Target, the HicA toxin of an Actinomycetes toxin-antitoxin system: MGQPHLSSHHRRTLQKILDHPVSHNIEWHDVLSLLAEVGTVDERHDGKIRLAIGSASEVIEIPVTKDLDTETVVQLRRILTQAGYGKS

Starting nanobody, numbered sequentially along the chain: EVQLLESGGGLVQPGGSLRLSCAASGFPFMILSMSWVRQAPGKGPEWVSGILSFEGDTYYADSVKGRFTISRDNSKNTLYLQMNSLRAEDTAVYYCARVLGRRLDDFRMMDYRGQGTLVTVSS

This is the structural model for those sequences.
């Protein structure tokens, strides 16, 4: 499955998620924009968020601050990598 | 089950004021950026104002700067638009919309909007 073309902004956001060590400057509204482009974002009944990208899915906690915590970034990296986004 | 319900519209004289409200339900309101969009009869939609998620920065179309103030109360899941110094050209149906990302004026990123509330500015 091929990747959709990403804007330069989305590519920067993706790179921040993939970089090591985890960046502390990743804002939720940039991540949400990326996720809406590459997959779906569904709000669950219990207040958590279901992410689906291709055949990969993940459930994350609702962000409580605009800058994402480390646990959320790791979860995003995992689902994006599983869906085929990342280093060649 | 995402719902957005606008209220507060009505008939007002030029120079008057109205406060619009948008009650949000079915999603975590705080994590979404929001915009107000208006549509005058026979015209296409026009972005009016937007506010980023959380305690977010506010933005305005040039036509309403200095007259309109957008705000949000995340504890009440409510978005507001205070409209002052109203003019005849402000007559429109006003919609609130949730926005995916920070481009608050990009209609392609607005995934839900309400039914709208009518504002009529007339003598």
């Amino acid at each position: 499955m091929g990747q959709p073309h990403l804007s330069s902004h989305h590519r920067r956001t993706l790179q921040k998620i993939l970089d090591h060590p985890v960046s502390h400057n990743i804002e939720w509204h940039d991540v949400l924009s990326l996720l809406a482009e590459v997959g779906t974002v569904d709000e669950r009944h219990d207040g958590k968020i279901r992410l689906a990208i291709g055949s990969a899915s993940e459930v994350i906690e609702i962000p409580v601050t605009k800058d994402l915590d480390t646990e959320t970034v790791v979860q995003l990296r995992r689902i994006l990598t599983q869906a085929g986004y990342g280093k060649s | 089950e995402v719902q957005l319900l606008e209220s507060g519209g009505g008939l007002v004289q030029p120079g008057g004021s109205l406060r619009l409200s948008c009650a949000a339900s079915g999603f975590p309101f705080m994590i979404l950026s929001m915009s107000w969009v208006r549509q005058a009869p026979g015209k296409g939609p026009e972005w009016v104002s937007g506010i980023l998620s959380f305690e977010g920065d506010t933005y305005y179309a040039d036509s309403v700067k200095g007259r309109f103030t957008i705000s949000r109360d995340n504890s009440k899941n409510t978005l507001y638009l205070q409209m002052n110094s109203l003019r005849a050209e402000d007559t429109a149906v006003y919609y609130c919309a949730r926005v995916l990302g920070r481009r608050l004026d990009d209609f392609r990123m607005m995934d839900y909007r309400g039914q709208g509330t009518l504002v009529t500015v007339s003598s």

All structures and outcomes were computed, and none was confirmed by experiment.

## Variant 1: F54S, G101H

F54S replaced a binder CDR2 phenylalanine that packed against target W28, P63, V64, T65 and K66, while G101H replaced a CDR3 glycine that grazed target H29, L32 and S33. Set against the starting design, the variant's predicted binding was inferior. No reliable pose emerged, and the two effects could not be separated.

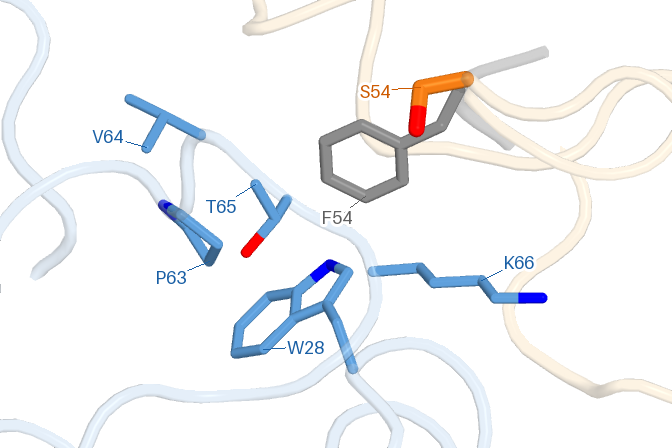
F54S beside target W28 and P63–K66, with the old side chain gray, the new one orange and target residues blue. The close-ups each come from a single predicted structure, whose polar contacts are dashed; the text counts only contacts that most of the models share.

## Variant 2: F54I, R102H

F54I altered the same packing residue, and R102H removed a CDR3 arginine that formed salt bridges with target E27 and D30 and a hydrogen bond with H29. Modelled binding was impaired. The binder's placement was uncertain, but isoleucine lacks a flat ring and histidine is mostly uncharged, so either change could have contributed.

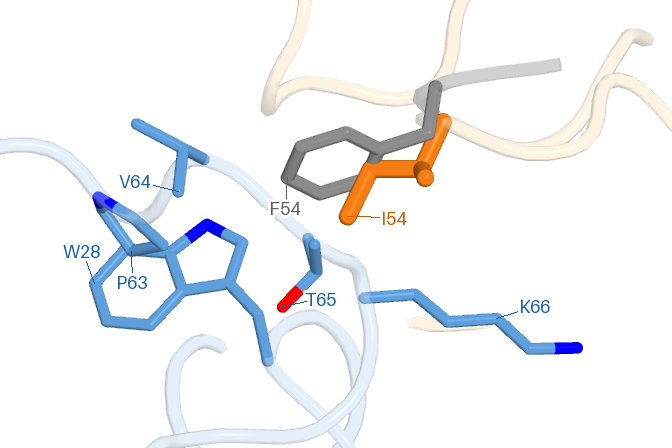
F54I beside target W28 and P63–K66.

## Variant 3: P28T

P28T replaced a CDR1 proline that rested against target E43 and I62. The predicted grip was far tighter than before, and the variant became the running best. Threonine kept the I62 contact and hydrogen-bonded to E43 through both backbone and side chain. Proline can donate neither bond, which probably explained the gain, even though binder R98 lost its salt bridge to E43 and R102 its hydrogen bond to target H29.

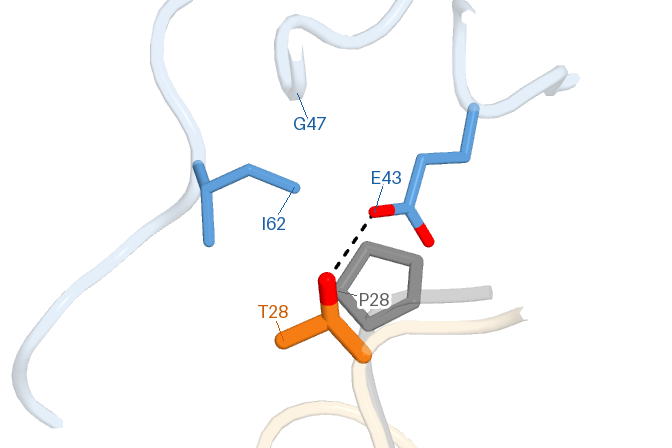
P28T with target E43, G47 and I62.

## Variant 4: T28K, F54Q

T28K removed the hydroxyl bonded to target E43, and F54Q removed the ring lying against target W28 and the P63–K66 loop. The interface was predicted to bind far worse. No dependable pose was obtained, although disrupting both sites was a plausible cause.

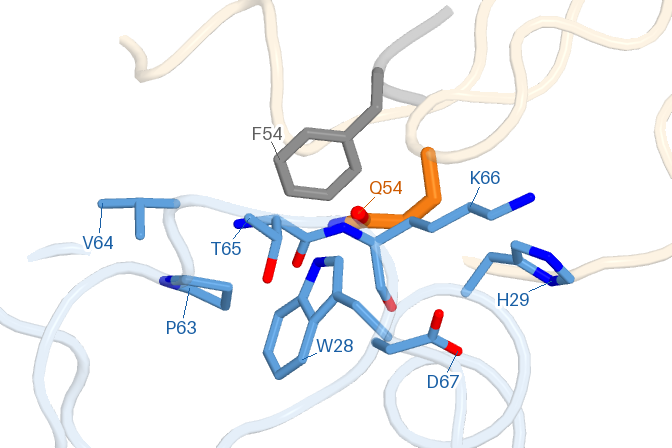
F54Q near target W28, H29 and P63–D67.

## Variant 5: I31Y

I31Y enlarged a CDR1 residue that packed against target W28, I62 and P63 and bonded to W28 through its backbone. Relative to the running best, computed binding moved sharply downward. The complex could not be modelled with confidence; tyrosine may have been too bulky for the space isoleucine occupied.

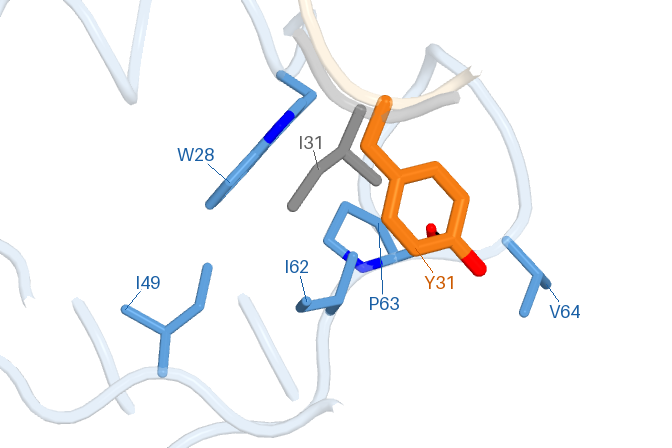
I31Y among target W28, I49, I62, P63 and V64.

## Variant 6: F54E

F54E exchanged the ring contacting target W28 and P63–K66 for a carboxylate. Predicted binding was far inferior to that of the running best. Although no pose was reliable, this single mutation suggested that the largely nonpolar patch suited an aromatic ring much better than a charge.

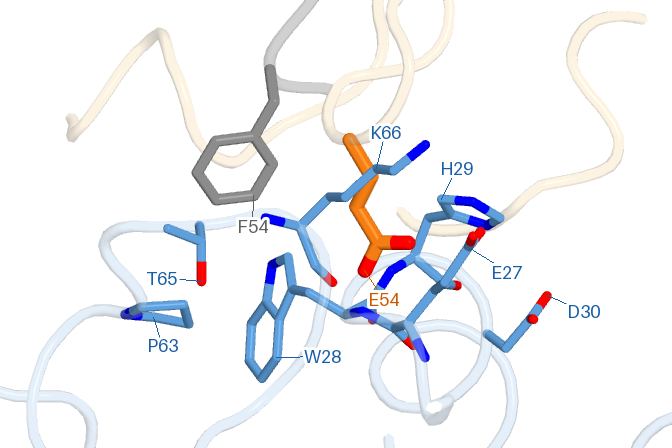
F54E near target E27–D30, P63, T65 and K66.

## Variant 7: M30R, L32I, G101H

These mutations changed residues with only marginal contacts: binder M30 with target P63 and V64, binder L32 with the target's own L32, and binder G101 with target H29, L32 and S33. Modelled binding was improved, and all three were carried forward.

Binder R30 hydrogen-bonded to the backbone of target P63, H101 packed against target H10, and I32 remained peripheral. Binder R102 and M109 also gained packing against target S33 and A36, respectively. The broader interface probably helped, but no single mutation could be credited.

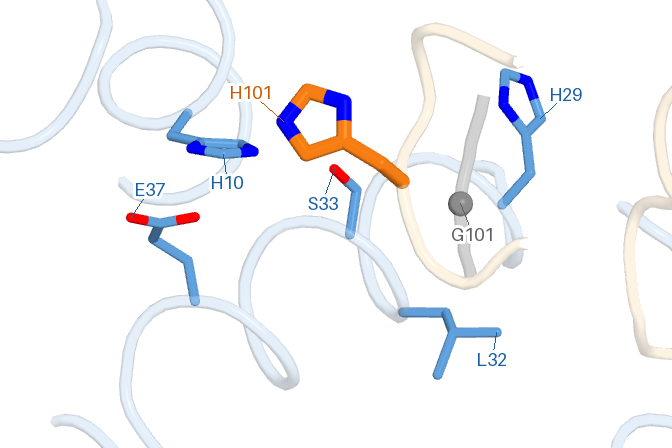
G101H with target H10, H29, L32, S33 and E37.

## Variant 8: F27R, F54D, M109Y

Before mutation, binder F27 brushed target E43, F54 covered target W28 and P63–K66, and M109 leaned on target A36. The variant's expected grip was far looser. Its pose was unresolved, but by analogy with F54E, the acidic residue at position 54 was a likely contributor.

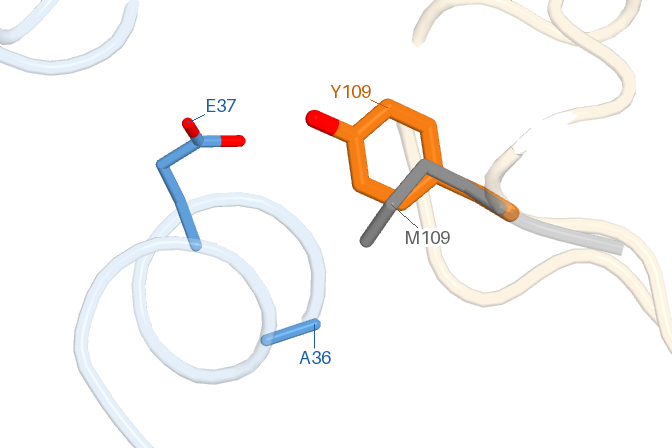
M109Y beside target A36 and E37.

## Variant 9: H101S, R103Y

In CDR3, H101S removed a ring that packed against target H10, and R103Y replaced an arginine with no stable target partner. The interface was predicted to bind better, making this the running best. Binder S101 only skimmed target S33, while Y103 hydrogen-bonded to target S7. That bond may have outweighed the lost packing, although the mutations were not tested separately.

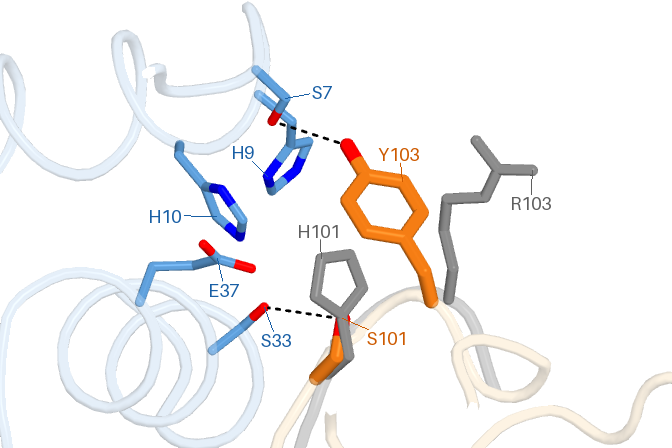
H101S and R103Y with target S7, H9, H10 and S33.

## Variant 10: L100I, S101Q

Binder L100 had packed against target L32 and A36 and shared a backbone hydrogen bond with S33, which binder S101 touched lightly. After both mutations, computed binding fell steeply. I100 kept only the L32 contact, Q101 added nothing, and binder I31 lost its packing against target P63. Isoleucine branches closer to the backbone than leucine and may have fitted this helical surface poorly.

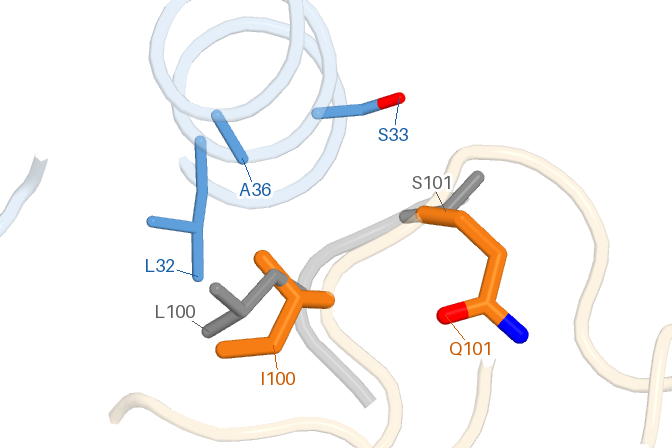
L100I and S101Q against target L32, S33 and A36.

## Variant 11: T28S, R102G, M110F

Binder T28 had engaged target E43 and I62, R102 had contacted target H9 and S33 and paired with D30, and M110 had no consistent contact. Against the running best, predicted binding was far inferior.

S28 kept the E43 bonds but not the I62 packing, G102 retained only a backbone bond to S33, and F110 stayed unengaged. Binder L100 lost its packing, and I31 its contact with target P63. Removing the arginine plausibly loosened CDR3, though its share of the loss was not isolated.

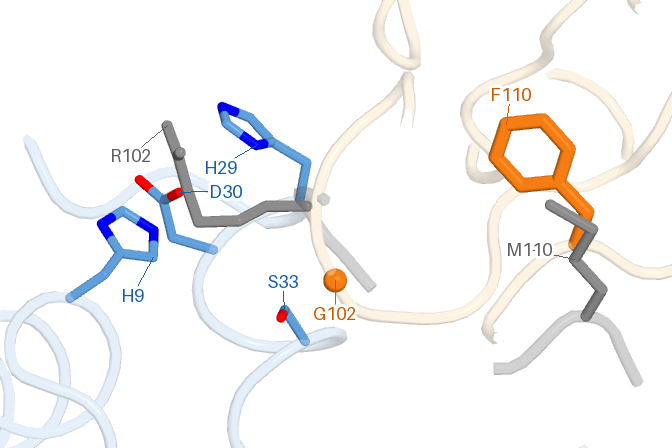
R102G and M110F with target H9, H29, D30 and S33.

## Variant 12: I32Y

I32Y enlarged a CDR1 residue that scarcely reached target L32. Modelled binding was roughly preserved, and the running best kept isoleucine. Tyrosine did pack against target L32, but the added contact brought no evident benefit.

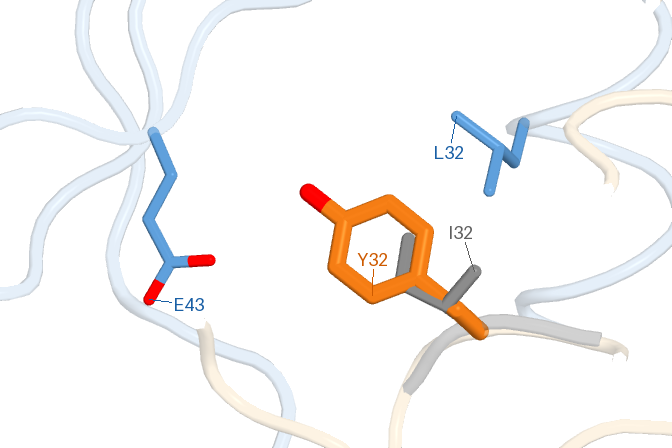
I32Y near target L32 and E43.

## Variant 13: T28A, L100I

T28A shortened the side chain contacting target E43 and I62, and L100I reshaped the one spanning target L32 and A36. The predicted grip was far looser than before. Binder A28 kept only its backbone bond to E43, and I100 only its packing against A36. Both variants containing I100 thus lost part of the helix contact, suggesting that leucine's shape mattered, although each carried another mutation.

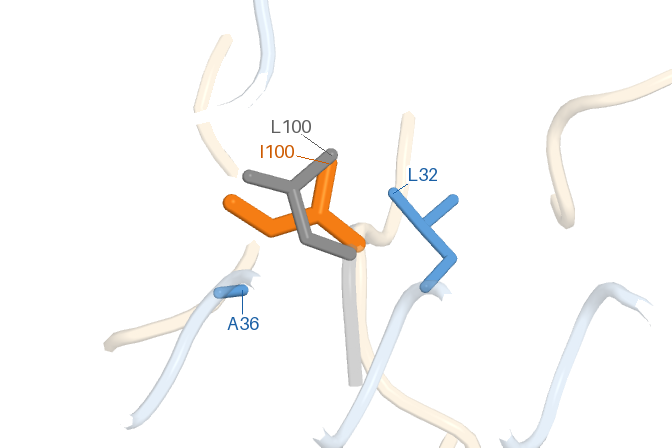
L100I against target L32 and A36.

## Variant 14: R108A

R108A removed a CDR3 arginine that formed a salt bridge with target E37. The interface was predicted to bind about as well as before, and R108 was retained. Alanine made no lasting contact, so the bridge apparently contributed little, as is common for ion pairs exposed to water.

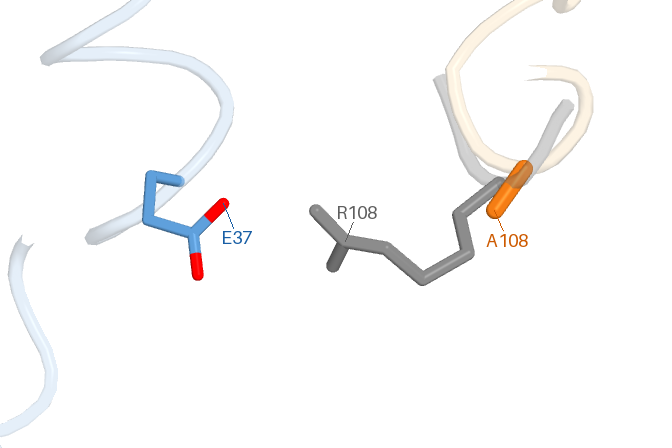
R108A beside target E37.

## Variant 15: Y103Q, D106H, M109F

Binder Y103 had bonded to target S7, D106 had sat near the similarly charged target E37, and M109 had packed against target A36. Computed binding moved far downward. Q103 and H106 made no stable contacts, F109 merely grazed E37, and binder R102 lost its hydrogen bond to target H9 and packing against S33. These losses probably outweighed any relief of charge repulsion.

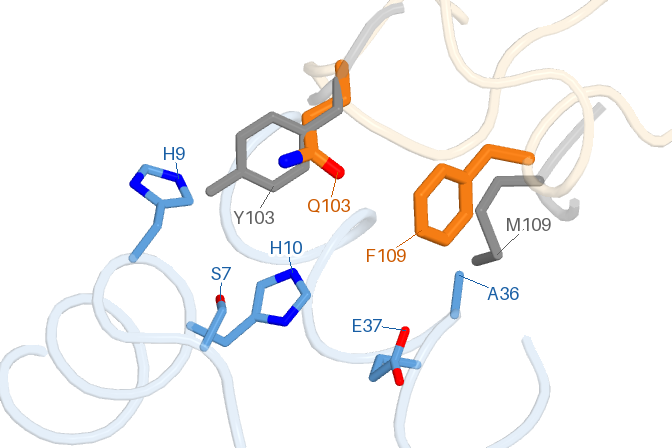
M109F and Y103Q with target S7, H9, H10, A36 and E37.

## Variant 16: S101A, Y103T

S101A changed the serine at the edge of target S33, and Y103T shortened the residue bonded to target S7. Predicted binding was far inferior to that of the running best. Binder A101 still brushed S33, but T103 lacked a steady partner, probably being too short to reach S7. Binder R102 lost its packing against S33, while I31 gained packing against target W28.

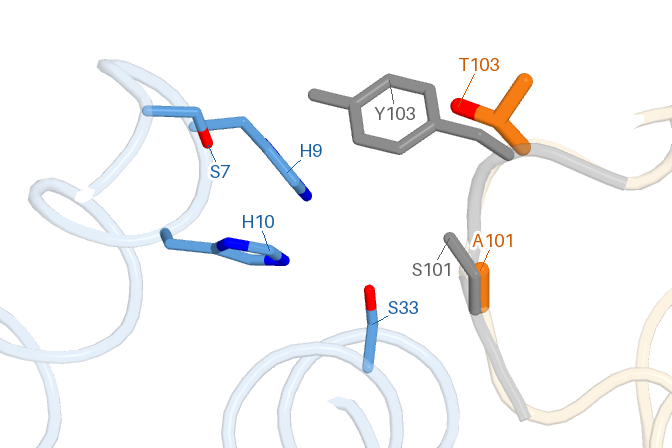
Y103T and S101A with target S7, H9, H10 and S33.

## Variant 17: S101G

S101G removed the side chain of a residue in slight contact with target S33. Modelled binding was impaired. Glycine kept that slight contact, but binder R102 again stopped packing against S33. This packing was present with histidine, serine or glutamine at position 101 and absent with alanine or glycine, so a polar side chain may have helped position the neighbouring arginine.

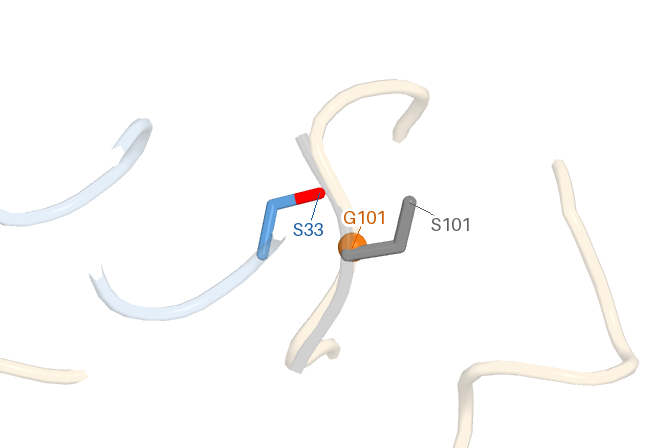
S101G beside target S33.

## Overall best design

Variant 9 was the overall best, carrying P28T, M30R, L32I, G101S and R103Y relative to the start. Its predicted binding was far better than the starting design's, and its interface was modelled with confidence.

Its sequence: EVQLLESGGGLVQPGGSLRLSCAASGFTFRIISMSWVRQAPGKGPEWVSGILSFEGDTYYADSVKGRFTISRDNSKNTLYLQMNSLRAEDTAVYYCARVLSRYLDDFRMMDYRGQGTLVTVSS

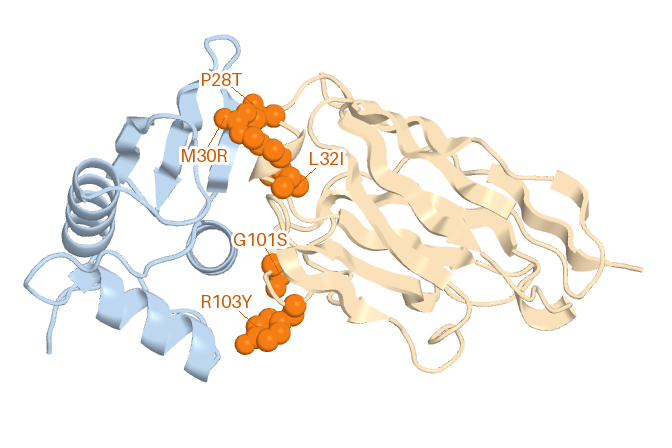
The final complex, with the target pale blue, the binder pale orange and side chains differing from the start as orange spheres.

## What the predictions favored

In CDR1, the predictions favored threonine at position 28, which bonded to target E43 while packing against I62, and isoleucine over tyrosine at 31. In CDR2, they favored aromatic F54 against target W28 and P63–K66; every variant that replaced it fared worse.

In CDR3, the preferred combination was leucine at 100 against target L32 and A36, serine at 101, arginine at 102 reaching target H9, D30 and S33, and tyrosine at 103 reaching target S7. Support for binder positions 100, 102 and 103, as for R30, came only from combined mutations. Binder positions 32 and 108 tolerated the single changes tested.

The predictions argued against proline at binder position 28, a large ring at 31, an acid at 54 and glycine at 101, and less directly against isoleucine at 100 or shorter side chains at 102 and 103.